# Mapping a nanobody interface on a YgiT-type zinc finger

The most distinctive feature of this site was a glutamate followed directly by two tyrosines: one negative charge beside two aromatic rings. It belonged to a YgiT-type zinc finger from *Caldicellulosiruptor*, possibly one domain of a longer protein. Zinc fingers of this kind typically use cysteines to hold the metal that stabilizes their fold.

Target sequence: MDCVLCKSQLIHGEVNHIVDTESQIVIIKNVPAMICHQCGEYYLDNETAIKIEKLVDELLKNKTEITIANYTEIAA

The glutamate is E41, and the tyrosines are Y42 and Y43. Around them lay a greasy patch (M1, V4, L5, L10, M34), a strand edge (I18, V19, D20) and a helix face (N46, A49, I50, E53).

The binder was a nanobody, numbered here sequentially along its chain rather than by an antibody scheme.

Starting binder sequence: QVQLQESGGGLVEAGGSLRLSCLGSGLSPLLQILGWFRQAPGKEREFVASIKIGAGSTNYADSVKGRFTISRDNAKNTVYLQMSSLKPEDTAVYYCAGVQFFEWSVWGQGTQVTVSS

Co-folded model of the target and the binder:
Amino acid sequence: MDCVLCKSQLIHGEVNHIVDTESQIVIIKNVPAMICHQCGEYYLDNETAIKIEKLVDELLKNKTEITIANYTEIAA
Amino acid sequence: QVQLQESGGGLVEAGGSLRLSCLGSGLSPLLQILGWFRQAPGKEREFVASIKIGAGSTNYADSVKGRFTISRDNAKNTVYLQMSSLKPEDTAVYYCAGVQFFEWSVWGQGTQVTVSS
């Protein structure tokens, strides 16, 4: 599996996924991802991307300006 | 389905500026990166710039660094390419594209940019 930006081989790892809106910031720690160590870009598989969208949508319903959550404790 | 529609292309003199827009519809959580490619006549399509959905981090081809800026309006699902200090070699059809499934799998129709000397 190669990076779409730089064509280097991707390696499995975990990332901090950030969603920054006008009024809120959501950070999801320990998200499984395929990572390009050459350019730093990362990619979520389909299942993870869908879970992340649902999780972020729920967290954005709160009026908290910054929310930090752990993927393994919330998405499990 | 995710669909991308470019606009803003046209004719501009060298040294000028132009802003391209890419309107996205049919949102998908699987769409993780949006970007711009360009293709000049007789050449292969080449990467120009990209932006990460959510985090907003950007990447640029060396040939456009310092002259082009990619940005996104989250509320309108629109990606922009601000082009400045344009050169005749920037003449190309510019395509908006998106990454799903670890590949550039979503493409717009393209918009022509022509830079005259």

In the starting model, K52 in CDR2 formed a salt bridge with E41, and its side chain hydrogen-bonded to the backbone of Y42. CDR1 lay along the helix and Y43, while the tip of CDR3 covered the greasy patch. Structures and verdicts alike were computed, not measured: calculation alone judged whether a mutation strengthened, weakened or preserved binding.

## The CDR3 tip and position 33

Step 1 tested I33V/F101Y/F102Y. This triple mutation was predicted to reduce affinity for the target by a large margin, so the parent sequence stayed as it was. In the parent, I33 of CDR1 sat against E41 and Y43, F101 of CDR3 against N46, and F102 against M1, M34, Y43 and D45. The mutant model gave no dependable placement for the new side chains, so there were no new contacts to interpret. Adding hydroxyls to two phenylalanines may have suited the greasy surroundings poorly, but the three changes could not be separated.

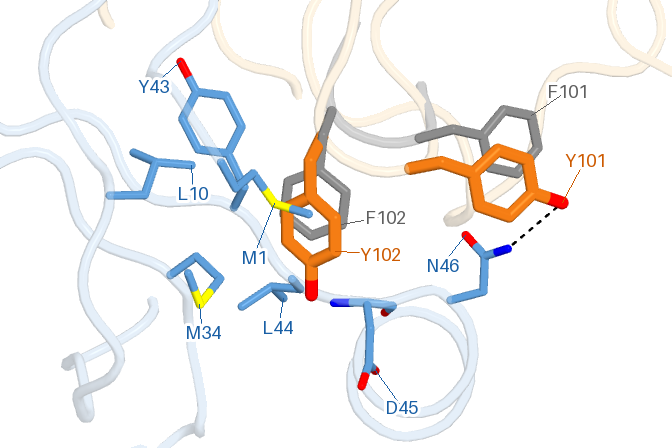
Close-up of F101Y and F102Y (old side chains gray, new ones orange, target residues blue), with M1, M34, Y43 and N46 among the residues drawn. Throughout, dashed lines are the polar contacts of just the one model drawn; the text counts only contacts that most of the models share.

Step 2 tested I33R alone. For I33R and predicted binding to the target, the direction was downward, and the parent was retained. I33 had rested on E41 and Y43. R33 formed a salt bridge with E41 and reached L5, but lost its contact with Y43. K52 already paired with E41, so a second positive charge probably added too little to repay the lost nonpolar contact.

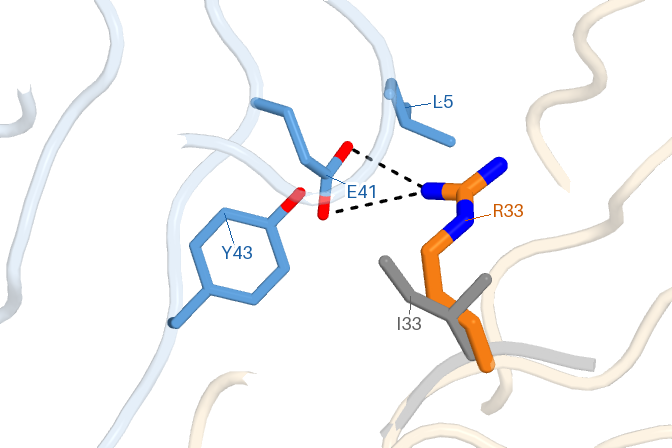
Close-up of I33R with target residues L5, E41 and Y43.

Step 3 combined L30I/F101L/F102L. With these mutations applied, binding to the target was presumably reduced, and none was kept. At position 30 in CDR1, isoleucine held N46 but lost leucine's contact with I50. L101 only grazed N46, where F101 had made firmer contact. L102 kept M1 and Y43 and gained V4 and L10, but gave up M34 and D45. N59 in CDR2 also lost L5. Smaller, non-aromatic side chains may have covered the surface less well, though the step could not say which change mattered.

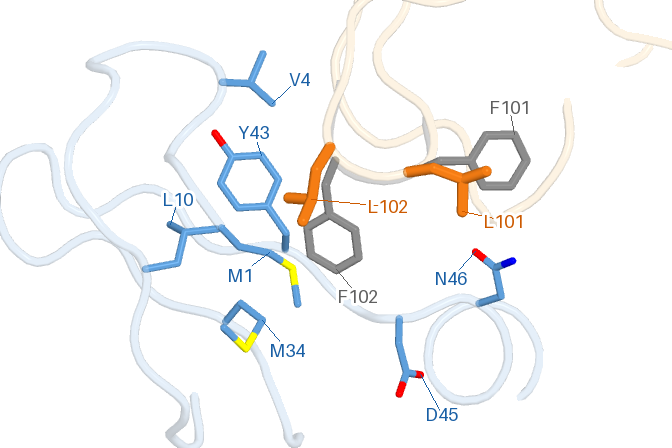
Close-up of F101L and F102L, with target residues including M1, L10, M34, Y43 and N46.

Step 4 combined I33K/K52G/F102Y. The combination was predicted to reduce affinity for the target, and the parent sequence was unchanged. K33 made a salt bridge with E41 and touched V4, L5 and Y43. G52, however, had no side chain with which to replace K52's salt bridge or its hydrogen bond to the Y42 backbone, and was left just brushing E41. Y102 held M1 and Y43 and gained L10, but lost M34 and D45. Elsewhere, P29 gained A49, Q32 gained Y43 and I53 gained H17, while L30 lost I50, F101 lost N46 and G54 lost its backbone hydrogen bond with D20. Moving the positive charge from 52 to 33 apparently did not preserve the original arrangement, although F102Y may have contributed.

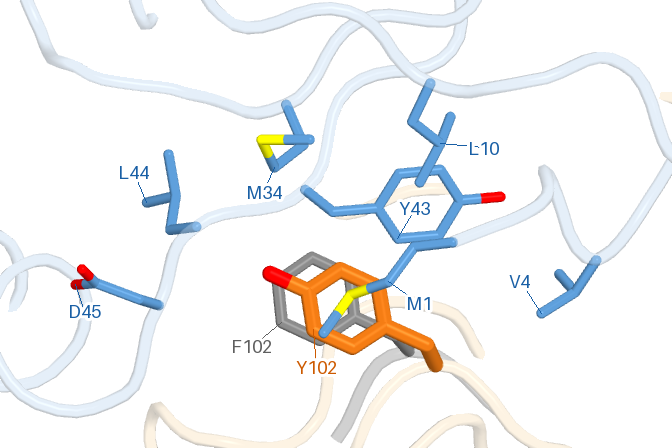
Close-up of F102Y with target residues including M1, L10, M34 and Y43.

Step 5 combined Q100E/F101G/F102M, all in CDR3. For this trio and predicted binding to the target, the direction was upward, and all three mutations entered the parent sequence. Neither Q100 nor E100 had a steady target contact. G101 replaced F101's contact with N46 by faint touches on Y43, L44 and N46. M102 kept M1, M34 and Y43, gained L10 and lost D45, while V99 lost V4. Methionine's flexible, nonpolar side chain plausibly suited the greasy patch, but the gain belonged to the trio as a whole.

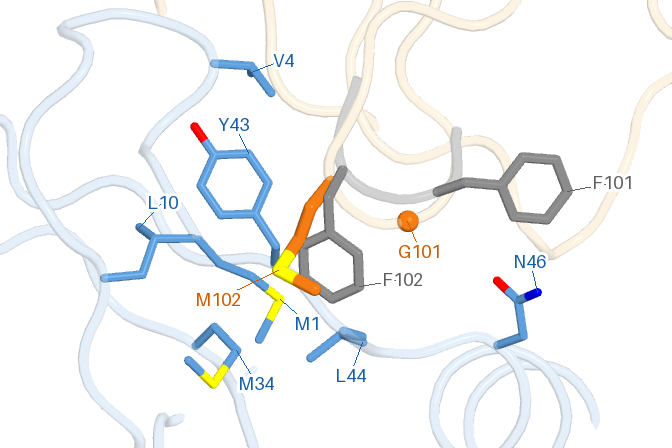
Close-up of F101G and F102M, with target residues including M1, L10, M34, Y43 and N46.

## CDR1 and CDR2 around the tyrosine strand

Step 6 combined Q32T/A55P/N59S. With these mutations applied, binding to the target was presumably much reduced, and the step 5 parent was retained. The side chain of Q32 in CDR1 had hydrogen-bonded to the backbone of L44 and rested against that residue. In CDR2, A55 had shared a backbone-to-backbone hydrogen bond with I18, and N59 had touched L5. The mutant model offered no reliable position for any replacement. Proline's limited capacity for backbone hydrogen bonding may have hurt at 55, but the three effects remained entangled.

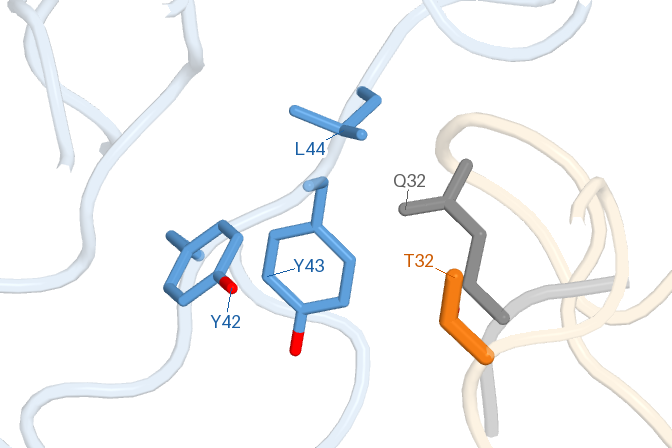
Close-up of Q32T with target residues Y42, Y43 and L44.

Step 7 tested M102G alone. The mutation was predicted to reduce affinity for the target, so M102 stayed. Its contacts with M1, L10, M34 and Y43 gave way to glancing ones with M1, D2 and V4. K52 gained packing against E41, and V99 exchanged Y43 for V4. Glycine has no side chain to fill a greasy patch, which probably outweighed those small gains. Here the 102 side chain was tested in isolation.

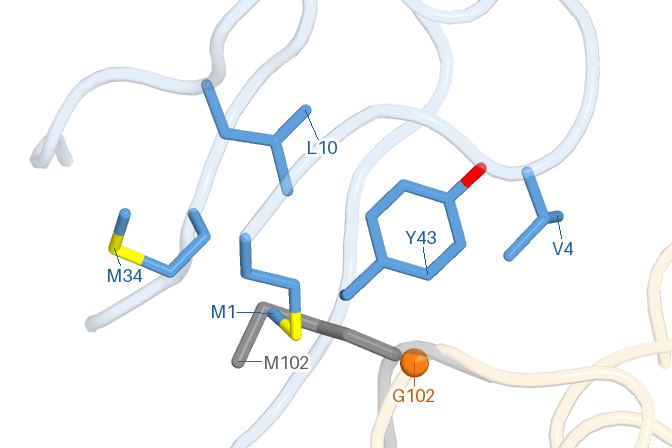
Close-up of M102G with target residues M1, V4, L10, M34 and Y43.

Step 8 tested I33T. For I33T and predicted binding to the target, the direction was downward, and the parent kept I33. Isoleucine had rested on E41 and Y43, whereas threonine made no lasting target contact. The likely reason was the loss of nonpolar surface, since threonine is smaller and more polar.

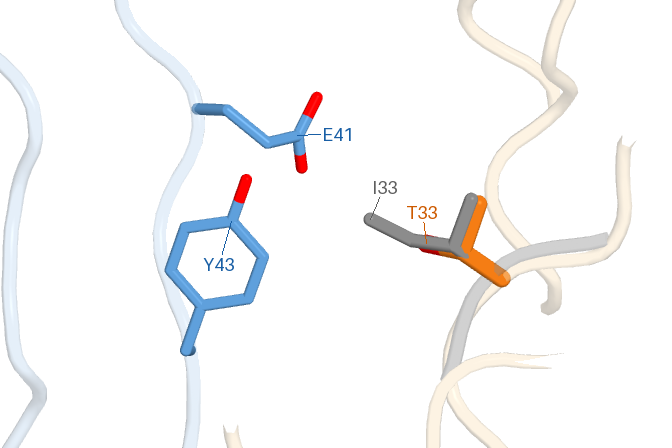
Close-up of I33T with target residues E41 and Y43.

Step 9 tested P29K, at the end of CDR1 near the helix. With P29K applied, binding to the target was presumably maintained at about the same level, and the parent sequence was not changed. P29 had leaned on E53, and K29 did the same. Opposite charges might have been expected to help, but the model showed no salt bridge, which fits the flat result.

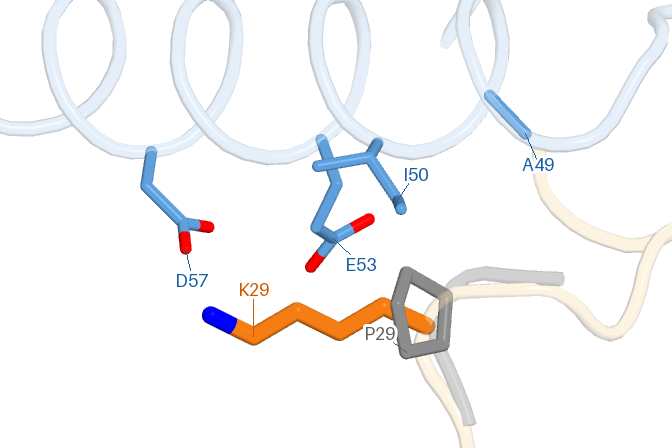
Close-up of P29K with target residues A49, I50, E53 and D57.

Step 10 tested I33L. The substitution was predicted to be roughly neutral with respect to affinity for the target, and I33 remained in the parent. L33 kept E41 but exchanged Y43 for L5. Around it, Q32 gained Y43, K52 gained packing on E41, and V99 lost Y43. Leucine and isoleucine are similar in size and greasiness, which probably explains why one could stand in for the other.

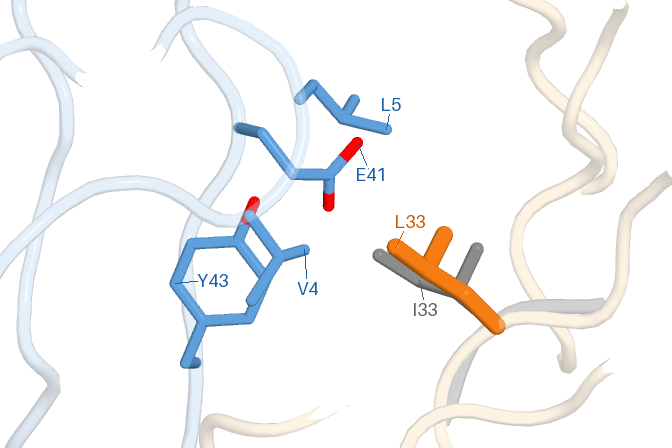
Close-up of I33L with target residues V4, L5, E41 and Y43.

## The CDR2 grip on E41 and the strand edge

Step 11 tested K52S. For K52S and predicted binding to the target, the direction was steeply downward, and K52 was retained. K52 had supplied the salt bridge with E41, the hydrogen bond to the Y42 backbone and packing against Y42. With serine, the model no longer settled on a trustworthy arrangement. Serine is short and uncharged, so it could not have replaced the salt bridge.

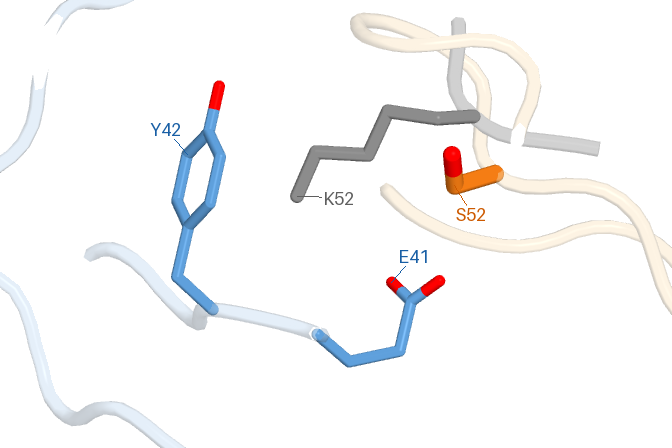
Close-up of K52S with target residues E41 and Y42.

Step 12 tested G54S, where CDR2 ran beside the target's strand edge. With G54S applied, binding to the target was presumably enhanced, and S54 joined the parent sequence. The backbone hydrogen bond between position 54 and D20 survived. The serine side chain added a hydrogen bond to the backbone of I18 and contact with V19. A55 exchanged its backbone hydrogen bond with I18 for packing against it, and V99 lost Y43. A small polar side chain probably helped by adding a hydrogen bond where glycine had none to offer.

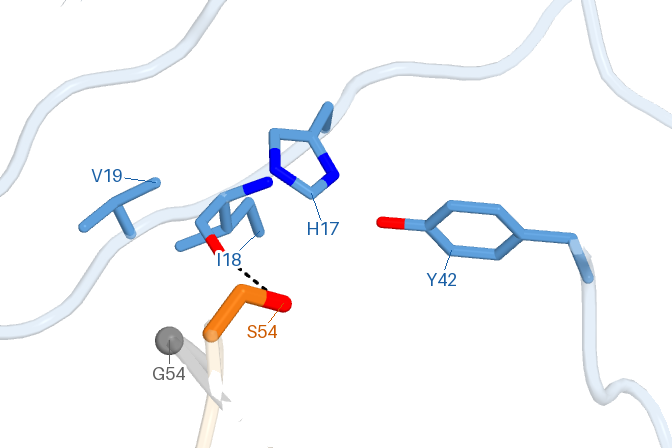
Close-up of G54S with target residues H17, I18, V19 and Y42.

Step 13 tested K52R on that new parent. The substitution was predicted to enhance affinity for the target, and R52 was kept. Arginine reproduced all of lysine's contacts: the salt bridge with E41, the hydrogen bond to the Y42 backbone and packing on Y42. V99 also regained Y43. Arginine keeps the positive charge and has more hydrogen-bonding capacity, which may have helped, although the contact list itself showed little difference at position 52.

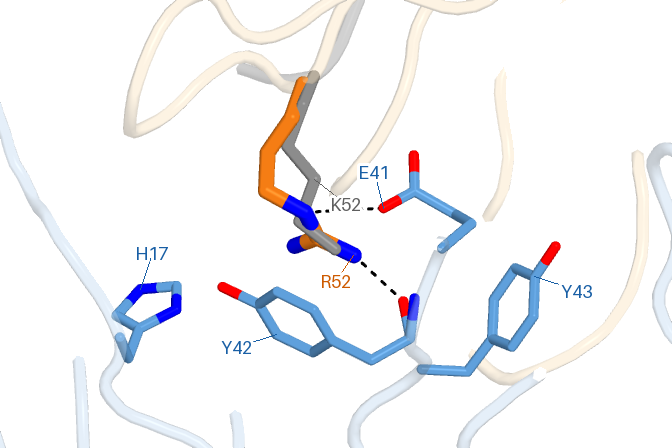
Close-up of K52R with target residues H17, E41, Y42 and Y43.

## Returning to the loop tips and CDR1

Step 14 tested G101L in CDR3. With G101L applied, binding to the target was presumably reduced, so G101 stayed. Glycine had lightly touched Y43, L44 and N46, and leucine merely skimmed N46. R72 in the framework gained a side-chain hydrogen bond to the D20 backbone, and V99 gained V4. Those additions did not explain the decline. A greasy leucine may simply have had little to gain beside polar N46.

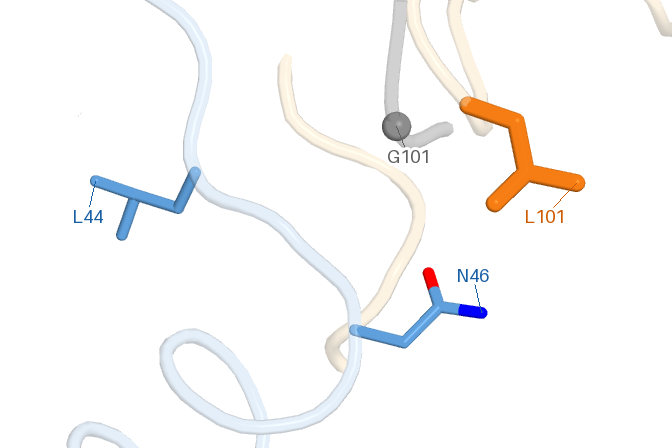
Close-up of G101L with target residues L44 and N46.

Step 15 combined L31I/S54F/M102G. The combination was predicted to reduce affinity for the target greatly, and none of it was kept. Position 31 had no steady target contact before or after. F54 kept V19 and the backbone bond with D20, but lost the side-chain hydrogen bond to the I18 backbone. G102 replaced methionine's broad contacts with slight ones to V4, Y43 and L44. L30 gained A49, N59 gained a hydrogen bond to E41 and V99 gained V4, while P29 lost E53. Losing methionine's nonpolar side chain probably contributed, as M102G alone had been unfavorable, but the share due to S54F was unresolved.

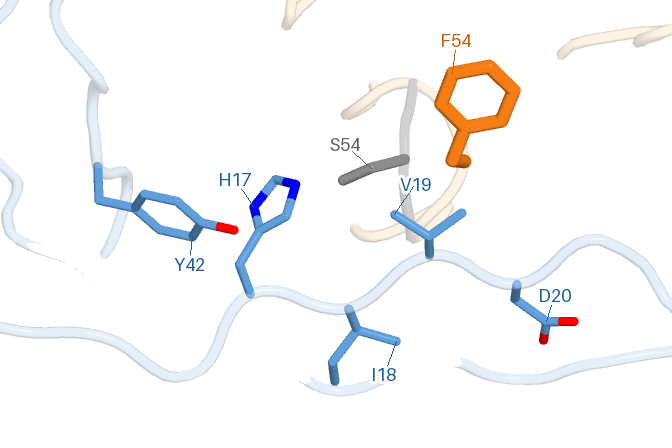
Close-up of S54F with target residues H17, I18, V19, D20 and Y42.

Step 16 tested I33N. For I33N and predicted binding to the target, the direction was strongly downward, and the parent kept isoleucine. N33 only skirted E41 and lost Y43. N59 gained a hydrogen bond to E41, while M102 lost L10. Polar asparagine was probably a poor substitute for a greasy side chain against Y43.

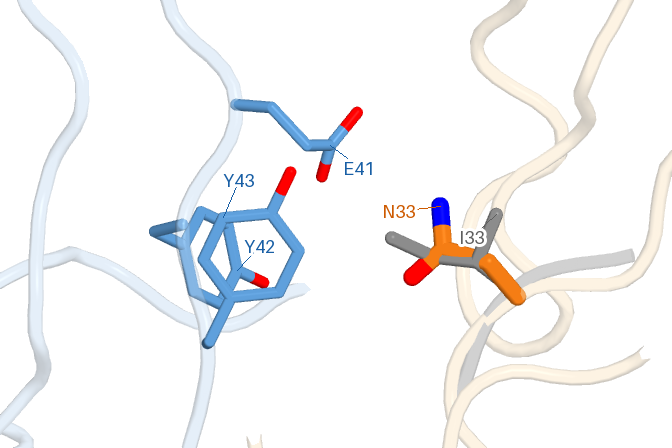
Close-up of I33N with target residues E41, Y42 and Y43.

Step 17 tested Q32F. With Q32F applied, binding to the target was presumably much reduced, and Q32 was retained. Phenylalanine still covered Y43 and L44 and added A49, but it could not make glutamine's side-chain hydrogen bond to the L44 backbone. V99 gained V4, while L30 lost I50 and I33 lost Y43. The missing hydrogen bond was a likely cause, since the aromatic ring had kept the local packing.

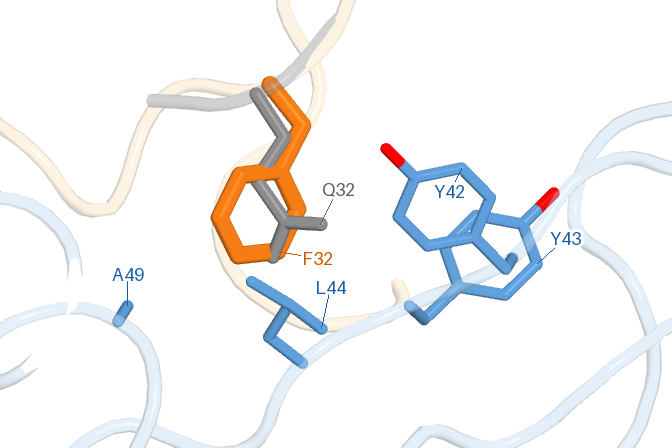
Close-up of Q32F with target residues Y42, Y43, L44 and A49.

## The resulting interface

The best design overall was the parent sequence after step 13, carrying K52R, G54S, Q100E, F101G and F102M. It was predicted to bind far better than the starting nanobody, and its interface was modelled with confidence.

Final binder sequence: QVQLQESGGGLVEAGGSLRLSCLGSGLSPLLQILGWFRQAPGKEREFVASIRISAGSTNYADSVKGRFTISRDNAKNTVYLQMSSLKPEDTAVYYCAGVEGMEWSVWGQGTQVTVSS

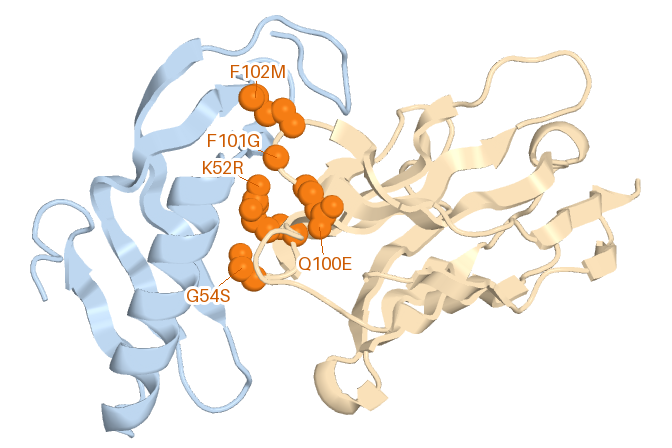
The whole final complex, with the target pale blue, the binder pale orange and the side chains that differ from the start shown as orange spheres.

## What this target wants from a binder

The predictions favor a long, positively charged side chain at position 52, facing E41 and the Y42 backbone. Arginine was preferred to lysine, and serine was strongly disfavored. Position 33 favors a mid-sized greasy residue: isoleucine and leucine were nearly interchangeable, while arginine, threonine and asparagine each weakened predicted binding on their own. A salt bridge to E41 from position 33 did not rescue arginine.

Position 102 favors a nonpolar side chain over the M1, L10, M34 and Y43 patch. Methionine clearly outperformed glycine, but its advantage over phenylalanine was seen only alongside other changes, as were the poor results with tyrosine and leucine. At 101, glycine was preferred to leucine in the improved background, and its advantage over phenylalanine was likewise never isolated.

Glutamine at 32 is worth keeping for its hydrogen bond to the L44 backbone, which phenylalanine could not replace. Serine at 54 is favored along the I18 to D20 edge; phenylalanine there was tested only in an unfavorable combination. Position 29 tolerated lysine without visible benefit. W104 and F47, which touched the V4 and L5 region, were never varied, so their importance remains an inference from the model.

The broad pattern to avoid is giving up a greasy contact near Y43 for polarity or extra charge, or shortening the side chain that holds E41.